# Antibody variants against a mycobacterial DNA polymerase fragment

The target is a DNA-directed DNA polymerase from Mycolicibacterium, an enzyme that copies DNA; the chain used here may be only one domain of it. The binder is an antibody Fv, with a heavy chain (HC) and a light chain (LC). Everything said here about structure and binding is a computed prediction, and nothing has been measured at the bench.

Target sequence: MLAKGGGDSEVSSEPWIPRSRSHVVTFAQDLTERAEMDDAIRQLTRQTLDEVVEQGRIVTRVAVTVRTSTFYTRTKIRKLGSPSTDAGLITETALAVFDQFELDRPIRLLGVRLELSMDDVPSAEPVTTHQ

Starting binder, HC then LC: VH: EVQLQQSGPELVKPGASVKISCKASGYTFTDTDMNWMKQSPEKSLEWIGEIDPGSGDTTDNQKFKAKATLTVDKSSSTAYMQLKSLTSEDSAVYYCARGQGDYWGQGTSVTVSS VL: DIVLTQSPASLAVSLGQRATISCRASESFGEDDENQIQWYQQKPGQPPKVLIYASVFLESGVPARFSGSGSGTDFSLNIHPVEEDDIAMYFCQQADDGGITFGGGTKLEIK

Computed backbone of the complex, before any changes:
Amino acid sequence: MLAKGGGDSEVSSEPWIPRSRSHVVTFAQDLTERAEMDDAIRQLTRQTLDEVVEQGRIVTRVAVTVRTSTFYTRTKIRKLGSPSTDAGLITETALAVFDQFELDRPIRLLGVRLELSMDDVPSAEPVTTHQ
Amino acid sequence: EVQLQQSGPELVKPGASVKISCKASGYTFTDTDMNWMKQSPEKSLEWIGEIDPGSGDTTDNQKFKAKATLTVDKSSSTAYMQLKSLTSEDSAVYYCARGQGDYWGQGTSVTVSS
Amino acid sequence: DIVLTQSPASLAVSLGQRATISCRASESFGEDDENQIQWYQQKPGQPPKVLIYASVFLESGVPARFSGSGSGTDFSLNIHPVEEDDIAMYFCQQADDGGITFGGGTKLEIK
């Protein structure tokens, strides 16, 4: 029926469990320098991974999204050898995925998506954390 | 602000042709492709084709290859779609959309009546 | 050619609850490329409006109660909490070098 009152309806405790975390940036001026693009990828990856770790989740695939100055948007993805939260490995993977793009135009937007393992999802109702 | 302004409604007889215009503003017209969509009265959406406004090159859905012709006028930043040999099955709302559909025109209603 | 199968065709949800709309692609693009699903809202008499691009990214100006998820062949749009302004048709879309494909649409109503 209806209608939850207040606080519980604002909740993130619903059974829906995110399959990924992601962040995107749109540049005020389109990027033309590879070093700036790489720095943005590193920053987006760190930001996204910090959220993944904070939520007790584990990364399985790394996706990079590129939008060019001509508004062409593409996403490429790579599976990790095993699920991981290793920042070095995940960042290297994001950069390697980004290397697969044939960039011949300025870049308007970069995004990183980290896909998460569904096998190790923490309980949202942690009845007992061993206490 | 990006805007795609389409020409007005068309009421035409079977066998006629119509040419729908789509004038772009708020961005550089040649920076991205223009796509055309058909929405039937039952609300289903179909892709008609894409035109590169810089080169004039098109990629067409084979279903519409004999029906629709896409052109551009770079000097007026306007894309056109001509529909020919109209039948009642062509009655629909037609949209232009920038690129992969991040902005759409307001739509042009085409009604083919006998 | 990719076929997008959208479900349900019609959905009635109480205000404040969650609506979930599914979009399934007939093919996955393999190891290096990923399906890119765009989600649209279309209100009567209006053109479609982008909500989500590249499957998960929220378009500027779209409320955070909209979210996209999925990868490979299975994608979803979530709306939580559902508000009266969300009464509309919703479409998923995929685009690749061969063209643009749409799902069949989902009508969202408030019950």

Residues are numbered sequentially along each chain as shown, not by an antibody scheme.

## The site

The site is mostly strand. Its centre is the target stretch from Ser69 to Ile77, flanked by strand residues around Ser22 to Val24 and Leu109 to Glu115. It is rich in positive charge (Arg61, Arg67, Arg74, Lys76, Arg113), with aromatic surface at Phe71 and Tyr72 and an outlying Trp16.

In the starting model, the HC sits over target Thr70 to Thr73, and the LC covers most of the rest. LC Glu34 and Asp33 face basic target residues, while LC Phe57 and Tyr53 supply aromatic surface. Each variant below is compared with the parent sequence, meaning the best design up to that point.

## HC Thr32Ile/HC Asp33Pro/LC Gln36Asn

Two swaps fall in CDR-H1 and one in CDR-L1. The side chain of HC Thr32 hydrogen-bonds to the backbone of target Thr70, and HC Asp33 has no steady contact. LC Gln36 packs against target Thr73, Arg74 and Thr75, with hydrogen bonds to the Thr73 backbone and to Thr75.

Once this variant is considered, binding to the target is expected to increase relative to the starting design, so all three swaps carry forward. HC Ile32 now packs on target Thr70 and Phe71, and HC Pro33 only grazes Thr70. LC Asn36 is shorter and keeps just the Thr73 interactions. A plausible reason is the nonpolar side chain now beside Phe71, though the three swaps cannot be separated.

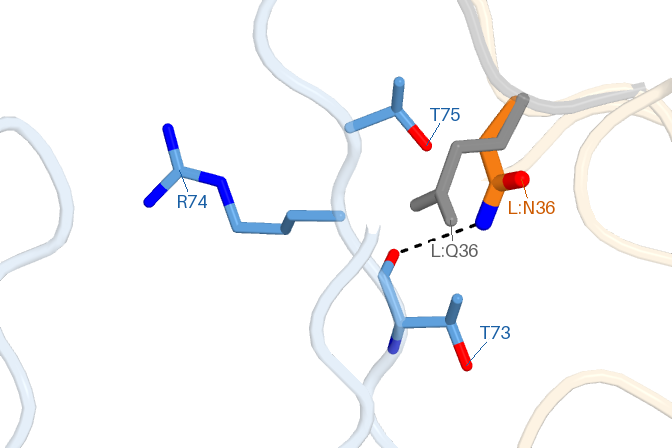
Close-up of LC Gln36Asn, with the old side chain gray, the new one orange and target Thr73, Arg74 and Thr75 blue, the old binder being laid onto the new pose. The close-ups each come from a single predicted structure, whose polar contacts are dashed; the text follows the consensus of the predictions, so the two can differ.

## LC Asp33Tyr/LC Tyr53Glu

In the parent sequence, LC Asp33 forms a salt bridge with target Lys76. LC Tyr53, a framework residue, lays its ring against target Arg67 and Leu109.

Here both swaps are examined together, and binding is predicted to be strongly diminished by them. The parent sequence stands. LC Tyr33 packs on Lys76 without a charge to offer it, and LC Glu53 gains a salt bridge with Arg67 but gives up the packing on Leu109. The binder also shifts in its modelled pose. The likely cost is the lost charge pairing at 33, the lost aromatic surface at 53, or both.

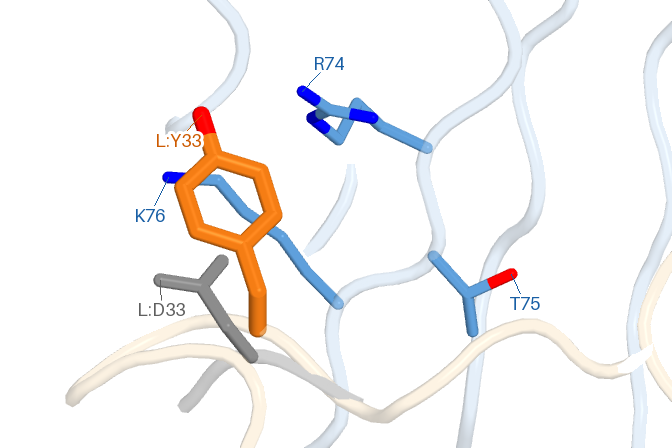
Close-up of LC Asp33Tyr, with target Arg74, Thr75 and Lys76 drawn.

## HC Gln100Glu/LC Ile100Tyr

These two positions share a number but lie on different chains, in CDR-H3 and CDR-L3. HC Gln100 makes only marginal contact with target Phe71, Tyr72 and Thr73, and LC Ile100 has no steady partner.

For the target, the pair is predicted to be favorable, and both swaps are kept. HC Glu100 packs on Tyr72 and Thr73, hydrogen-bonds to Thr73 and its backbone, and forms a salt bridge with Arg74. HC Pro33 now packs on Tyr72 as well, while LC Tyr100 just brushes that residue. The negative charge placed opposite Arg74 is the most natural explanation, although the LC swap may contribute.

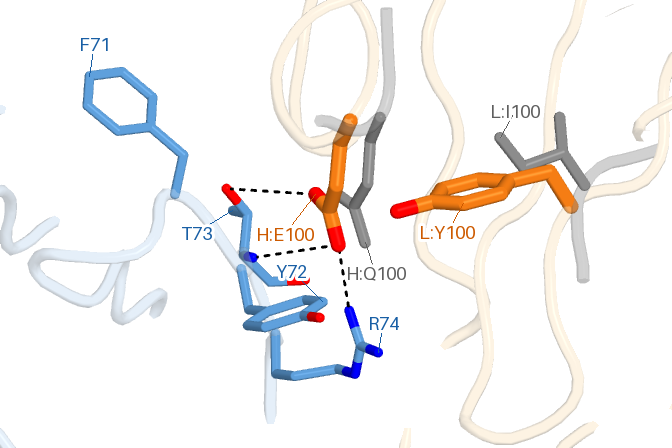
Close-up of HC Gln100Glu and LC Ile100Tyr, with target Phe71, Tyr72, Thr73 and Arg74 drawn.

## LC Val56Pro/LC Asp97Gln

LC Val56, in CDR-L2, packs on target Arg113. LC Asp97, in CDR-L3, forms a salt bridge with target Arg74.

Grafting these swaps onto the parent sequence is modelled to loosen its grip on the target by a wide margin, and neither is kept. LC Pro56 still packs on Arg113, but its neighbor LC Phe57 loses contact with His23 and Gly111, and LC Arg18 comes away from Trp16. LC Gln97 has no steady contact. Losing a negative charge near Arg74 probably hurts, and the proline may disturb Phe57; the pairing leaves their shares unresolved.

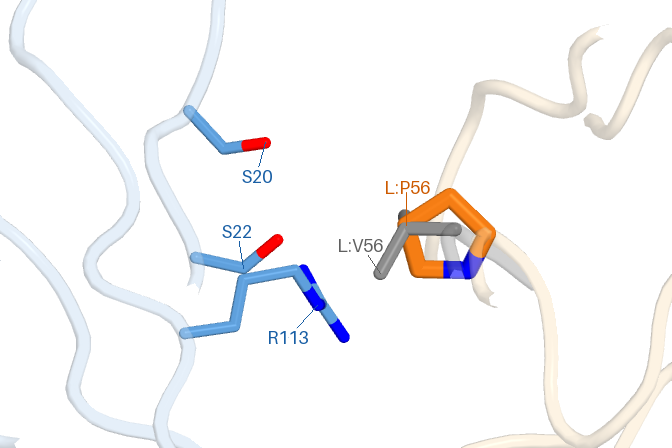
Close-up of LC Val56Pro, with target Ser20, Ser22 and Arg113 drawn.

## HC Ile32Val/HC Glu100Lys

HC Ile32 packs on target Phe71. HC Glu100 holds its salt bridge with Arg74 along with its contacts to Tyr72 and Thr73.

Once this variant is considered, binding is expected to decrease relative to the parent sequence, which is retained. HC Val32 still packs on Phe71, so that contact survives. HC Lys100 keeps only its packing on Tyr72, and HC Pro33 loses its own contact there. The reversed charge at HC 100, now positive in a region that includes Arg74, is the likelier culprit, though the valine is not formally cleared.

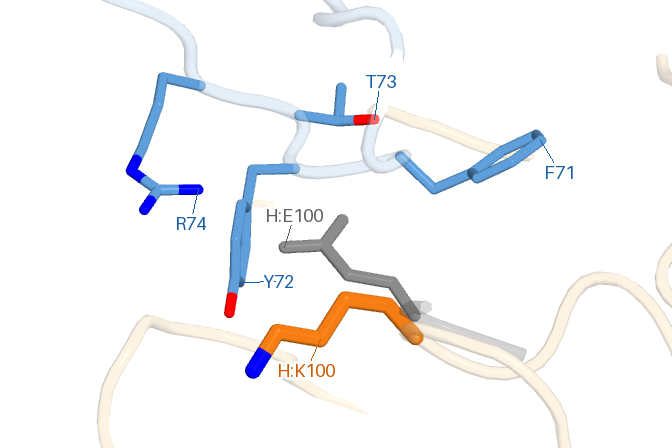
Close-up of HC Glu100Lys, with target Phe71, Tyr72, Thr73 and Arg74 drawn.

## HC Asp31Thr/LC Asp32Gly/LC Tyr100Phe

HC Asp31 lightly touches target Ser69 and Thr70. LC Asp32 pairs with target Ile77 backbone to backbone, and LC Tyr100 skims Tyr72.

Here the three swaps are examined as a set, and binding is predicted to be greatly diminished. The parent sequence stays as it was. LC Gly32 retains the backbone hydrogen bond, and HC Arg98 and LC Asn36 even gain packing, on Phe71 and Thr73. Against that, LC Phe57 loses His23, LC Ser71 loses its hydrogen bond to Glu115, and LC Phe100 has no steady contact. These changes do not clearly account for so large a drop; glycine's extra flexibility is one possible contributor.

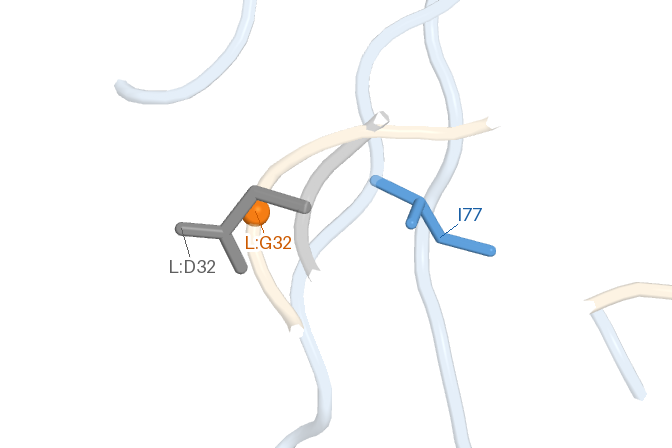
Close-up of LC Asp32Gly, with target Ile77 drawn.

## HC Ile32His/LC Glu34Thr/LC Gln38Trp

LC Glu34 is among the busiest residues in the parent sequence. It forms a salt bridge with target Arg113, packs on Thr75 and shares a backbone-to-backbone hydrogen bond with it, despite lying near the like-charged Glu115. HC Ile32 packs on Phe71, and LC Gln38 merely grazes Arg67.

For the target, this combination is predicted to be markedly unfavorable, and it is set aside. HC His32 packs on Thr70 and Phe71 and adds a hydrogen bond to the Thr70 backbone, while LC Trp38 finds only glancing contacts. LC Thr34 packs on Thr75 and Ile77 but loses both the salt bridge and the backbone bond. The missing negative charge opposite Arg113 is the most probable reason, with the other swaps as possible accomplices.

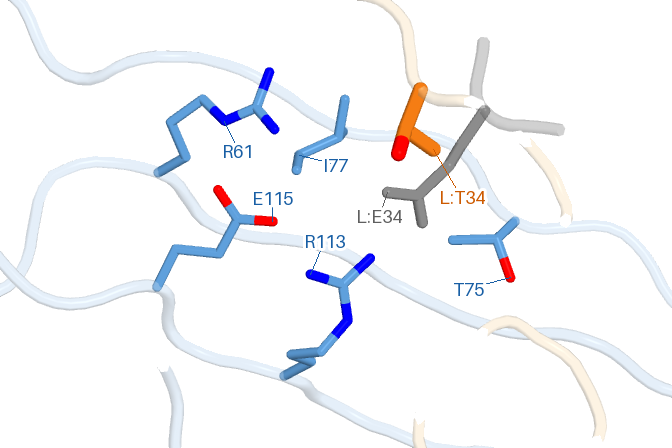
Close-up of LC Glu34Thr, with target Arg61, Thr75, Ile77, Arg113 and Glu115 drawn.

## HC Ile32Leu/LC Val56Pro

HC Ile32 packs on target Phe71, and LC Val56 on Arg113. The proline swap at LC 56 appears here with a different companion.

Grafting this pair onto the parent sequence is modelled to loosen its grip on the target severely, so neither swap is adopted. HC Leu32 packs on both Thr70 and Phe71, and LC Pro56 still packs on Arg113. As with the earlier proline variant, however, LC Phe57 loses His23 and Gly111. That shared loss points towards proline's rigidity disturbing the loop, though no variant tests the proline alone.

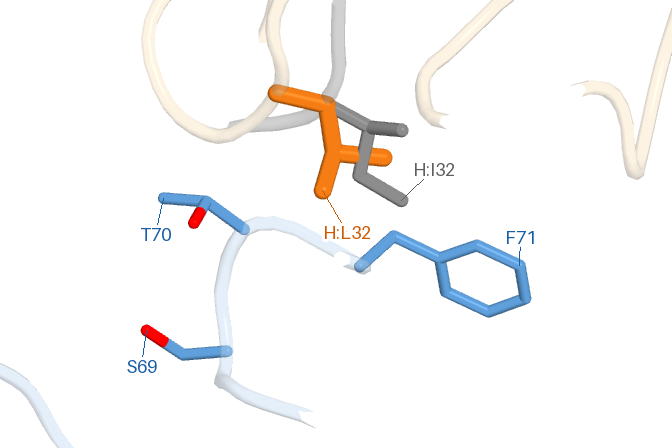
Close-up of HC Ile32Leu, with target Ser69, Thr70 and Phe71 drawn.

## LC Tyr53Lys/LC Asp97Glu

LC Tyr53 packs on target Arg67 and Leu109, and LC Asp97 forms its salt bridge with Arg74.

Once this variant is considered, binding is expected to fall far below that of the parent sequence, which remains in place. LC Lys53 packs on Thr73 and hydrogen-bonds to the Phe71 backbone, but it sits close to the like-charged Arg67 and loses Leu109. LC Glu97 keeps the negative charge yet barely reaches Arg74, and HC Pro33 loses Tyr72. Replacing an aromatic ring with a positive charge beside an arginine is a likely cause, with the swap at 97 possibly adding to it.

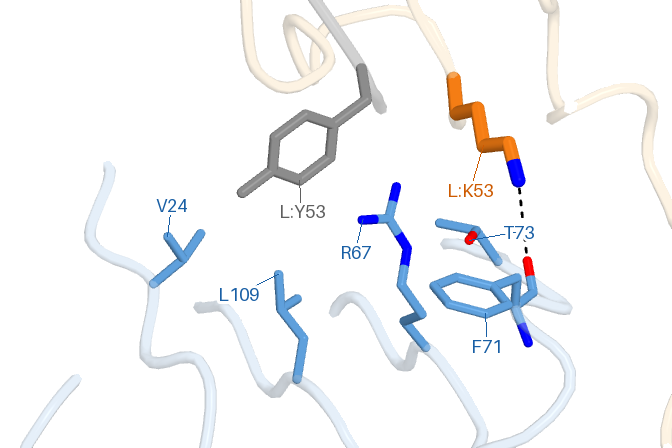
Close-up of LC Tyr53Lys, with target Val24, Arg67, Phe71, Thr73 and Leu109 drawn.

## HC Ile32Ala/LC Phe29Pro

HC Ile32 packs on target Phe71. LC Phe29, in CDR-L1, has no steady contact with the target.

Here the two swaps are examined together, and binding is predicted to be enhanced. Both join the parent sequence. HC Ala32 still packs on Phe71 despite its smaller size, HC Arg98 gains packing on the same ring, and HC Asp102 loses it. LC Pro29 remains without a steady contact. This modest exchange does not explain the gain, and any effect of the proline would have to be indirect, perhaps through the shape of its loop.

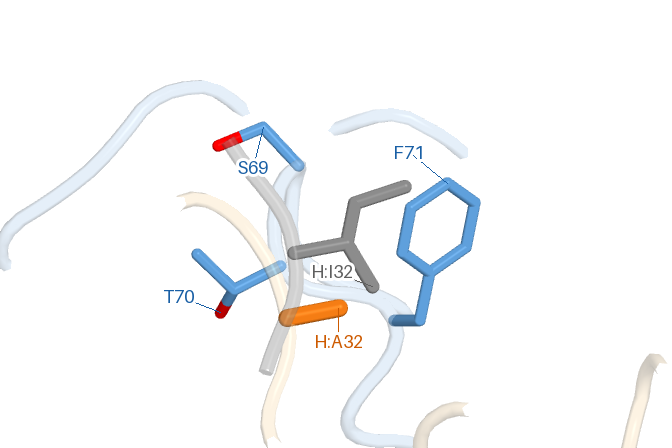
Close-up of HC Ile32Ala, with target Ser69, Thr70 and Phe71 drawn.

## LC Ala54Val/LC Phe57Ile

Both residues lie in CDR-L2. LC Phe57 packs on target Ser22, His23, Val24, Thr65 and Gly111, the widest set of packing contacts of any binder residue. LC Ala54 lightly touches Thr65, Thr73 and Thr75.

For the target, these swaps are predicted to be strongly unfavorable, and the parent sequence is unchanged. LC Val54 packs on Thr65, and LC Glu34 picks up a salt bridge with Arg61, but LC Ile57 keeps only Val24. Isoleucine is nonpolar too, so the probable loss is the broad, flat surface of the aromatic ring. The extra bulk at 54 could also play a part.

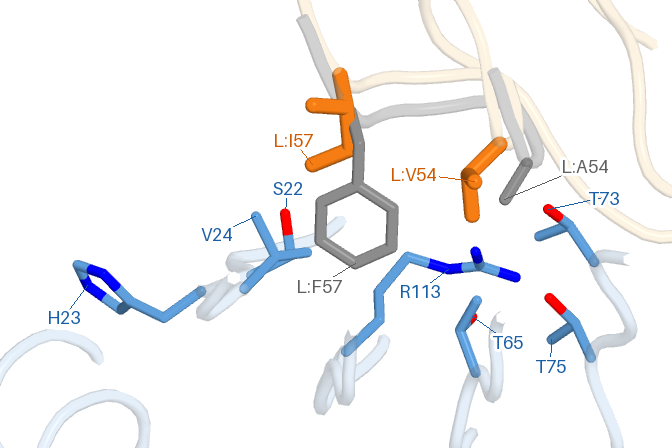
Close-up of LC Phe57Ile and LC Ala54Val, with target Ser22, His23, Val24, Thr65, Thr73, Thr75 and Arg113 drawn.

## HC Arg98Asn/HC Glu100Leu

Both swaps are in CDR-H3. HC Arg98 packs on target Phe71. HC Glu100 packs on Tyr72, hydrogen-bonds to the Thr73 backbone and forms a salt bridge with Arg74.

Grafting them onto the parent sequence is modelled to loosen its grip on the target heavily, and both are dropped. HC Asn98 has no steady contact, HC Leu100 packs only on Thr73, and HC Pro33 loses Tyr72. A new contact between LC Ala54 and Thr65 does not make up for this. Leucine cannot pair with Arg74, which probably matters, but the loss of Arg98 is mixed into the same result.

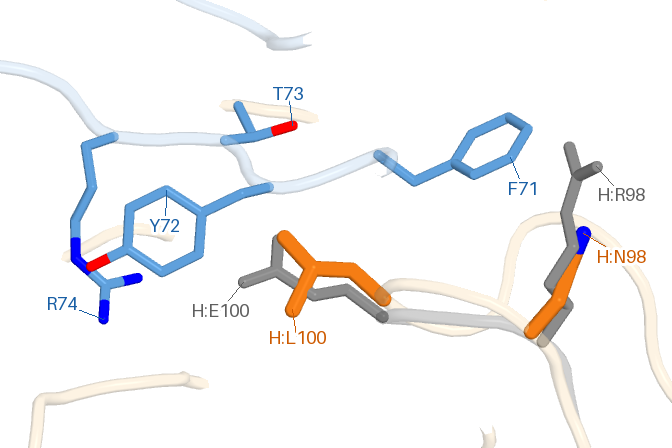
Close-up of HC Glu100Leu and HC Arg98Asn, with target Phe71, Tyr72, Thr73 and Arg74 drawn.

## HC Asp31Gly/HC Ala32Ile

HC Asp31 lightly touches target Ser69 and Thr70, and HC Ala32 packs on Phe71. The second swap brings back the isoleucine carried earlier.

Once this variant is considered, binding is expected to stay about level with the parent sequence, which is kept. HC Gly31 makes the same light contacts as the aspartate, and HC Ile32 packs on Phe71. The modelled pose shifts, and HC Arg98 loses its packing on Phe71. Perhaps the larger isoleucine simply replaces some of the surface that Arg98 had covered, though offsetting effects from the two swaps are equally possible.

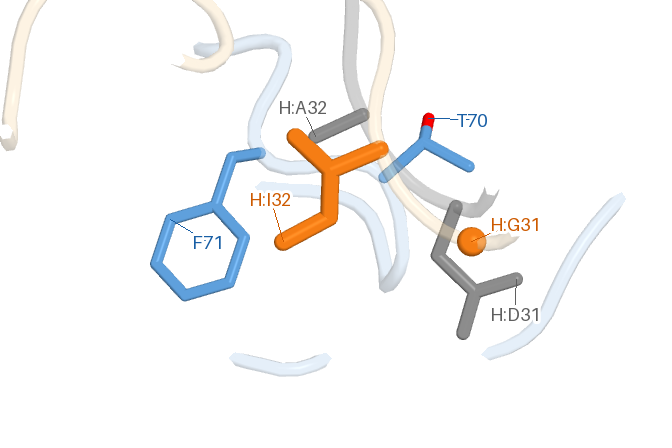
Close-up of HC Ala32Ile and HC Asp31Gly, with target Thr70 and Phe71 drawn.

## LC Tyr53Asp/LC Tyr100Phe

LC Tyr53 packs on target Arg67 and Leu109, while LC Tyr100 only skims Tyr72.

Here both tyrosine swaps are examined, and binding is predicted to be diminished by them. The parent sequence holds. LC Asp53 forms a salt bridge with Arg67 but no longer packs on Leu109, and LC Phe100 has no steady contact. The charge pairing evidently does not compensate in the model, probably because the short aspartate cannot replace the ring's surface. Loss of the tyrosine hydroxyl at LC 100 may add to the effect.

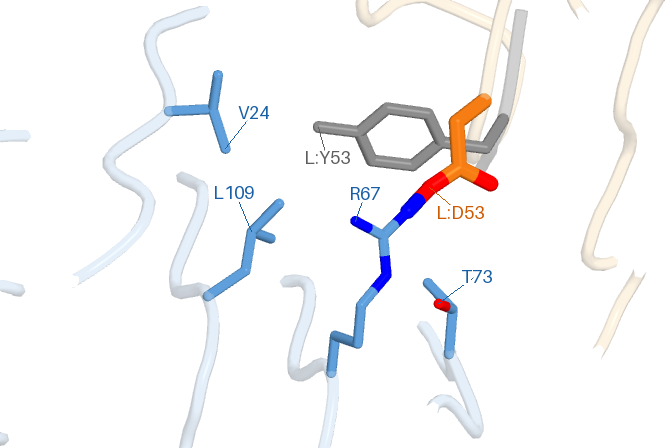
Close-up of LC Tyr53Asp, with target Val24, Arg67, Thr73 and Leu109 drawn.

## LC Asp33Phe/LC Phe57Lys

LC Asp33 forms its salt bridge with target Lys76, and LC Phe57 spreads over Ser22, His23, Val24, Thr65 and Gly111.

For the target, this pair is predicted to be highly unfavorable, and the parent sequence is retained. The model does not settle on a reliable placement for the variant, so no new contacts can be read from it. The swaps remove a negative charge near Lys76 and put a positive one where an aromatic ring had packed; either change, or both, could plausibly undermine the interface.

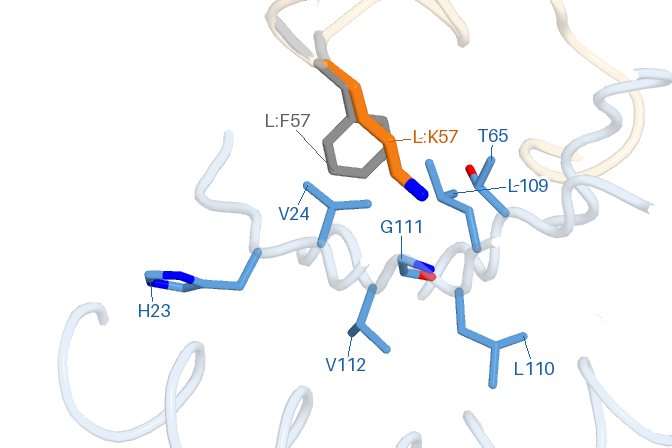
Close-up of LC Phe57Lys, with the variant laid onto the earlier design's pose and target His23, Val24, Thr65, Leu109, Leu110, Gly111 and Val112 drawn.

## The best design

The best design overall is the parent sequence that emerged from HC Ile32Ala/LC Phe29Pro. Relative to the start, it carries HC Thr32Ala/Asp33Pro/Gln100Glu and LC Phe29Pro/Gln36Asn/Ile100Tyr. It is predicted to bind far better than the starting design, and its interface is modelled with confidence.

Final binder, HC then LC: VH: EVQLQQSGPELVKPGASVKISCKASGYTFTDAPMNWMKQSPEKSLEWIGEIDPGSGDTTDNQKFKAKATLTVDKSSSTAYMQLKSLTSEDSAVYYCARGEGDYWGQGTSVTVSS VL: DIVLTQSPASLAVSLGQRATISCRASESPGEDDENNIQWYQQKPGQPPKVLIYASVFLESGVPARFSGSGSGTDFSLNIHPVEEDDIAMYFCQQADDGGYTFGGGTKLEIK

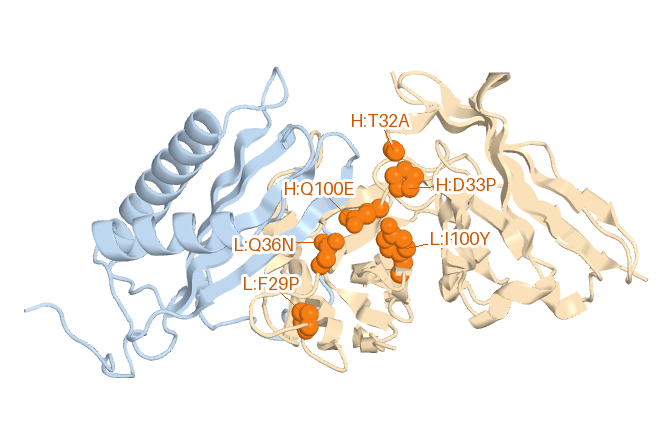
The whole final complex, with the target pale blue, the binder pale orange and the side chains that differ from the start shown as orange spheres.

## What this target wants from a binder

The predictions favor negative charge placed against the target's basic residues. HC Glu100 is the clearest case: it faces Arg74, and both lysine and leucine there accompany weaker predicted binding. LC Glu34 opposite Arg113 and LC Asp33 opposite Lys76 follow the same logic, since uncharged replacements come with large predicted losses. LC Asp97 also looks worth keeping, as neither glutamine nor the longer glutamate serves in its place. All these replacements were tried alongside other swaps, so the size of each effect remains uncertain.

Charge is not the answer everywhere. LC 53 appears to want tyrosine: glutamate and aspartate each pair with Arg67, and lysine finds new partners, yet every one of these variants is predicted to be worse. LC 57 appears to want phenylalanine, which covers a patch that isoleucine barely holds. Proline next door at LC 56 is best avoided, having appeared in two variants with large predicted losses.

Around target Phe71, HC 32 seems more forgiving. Alanine and isoleucine both occur in strong designs, while the poor results with valine, leucine and histidine all came with disruptive-looking swaps elsewhere. HC Arg98 is sensibly kept for its packing on the same ring, though its one replacement was not tested alone.

Some favored choices rest on thinner evidence. HC Pro33, LC Pro29, LC Asn36 and LC Tyr100 all arrived in company, and their contacts explain little of the predicted gain. The safest course is to preserve the acidic residues and the two LC aromatics, and to test swaps at the looser positions one at a time.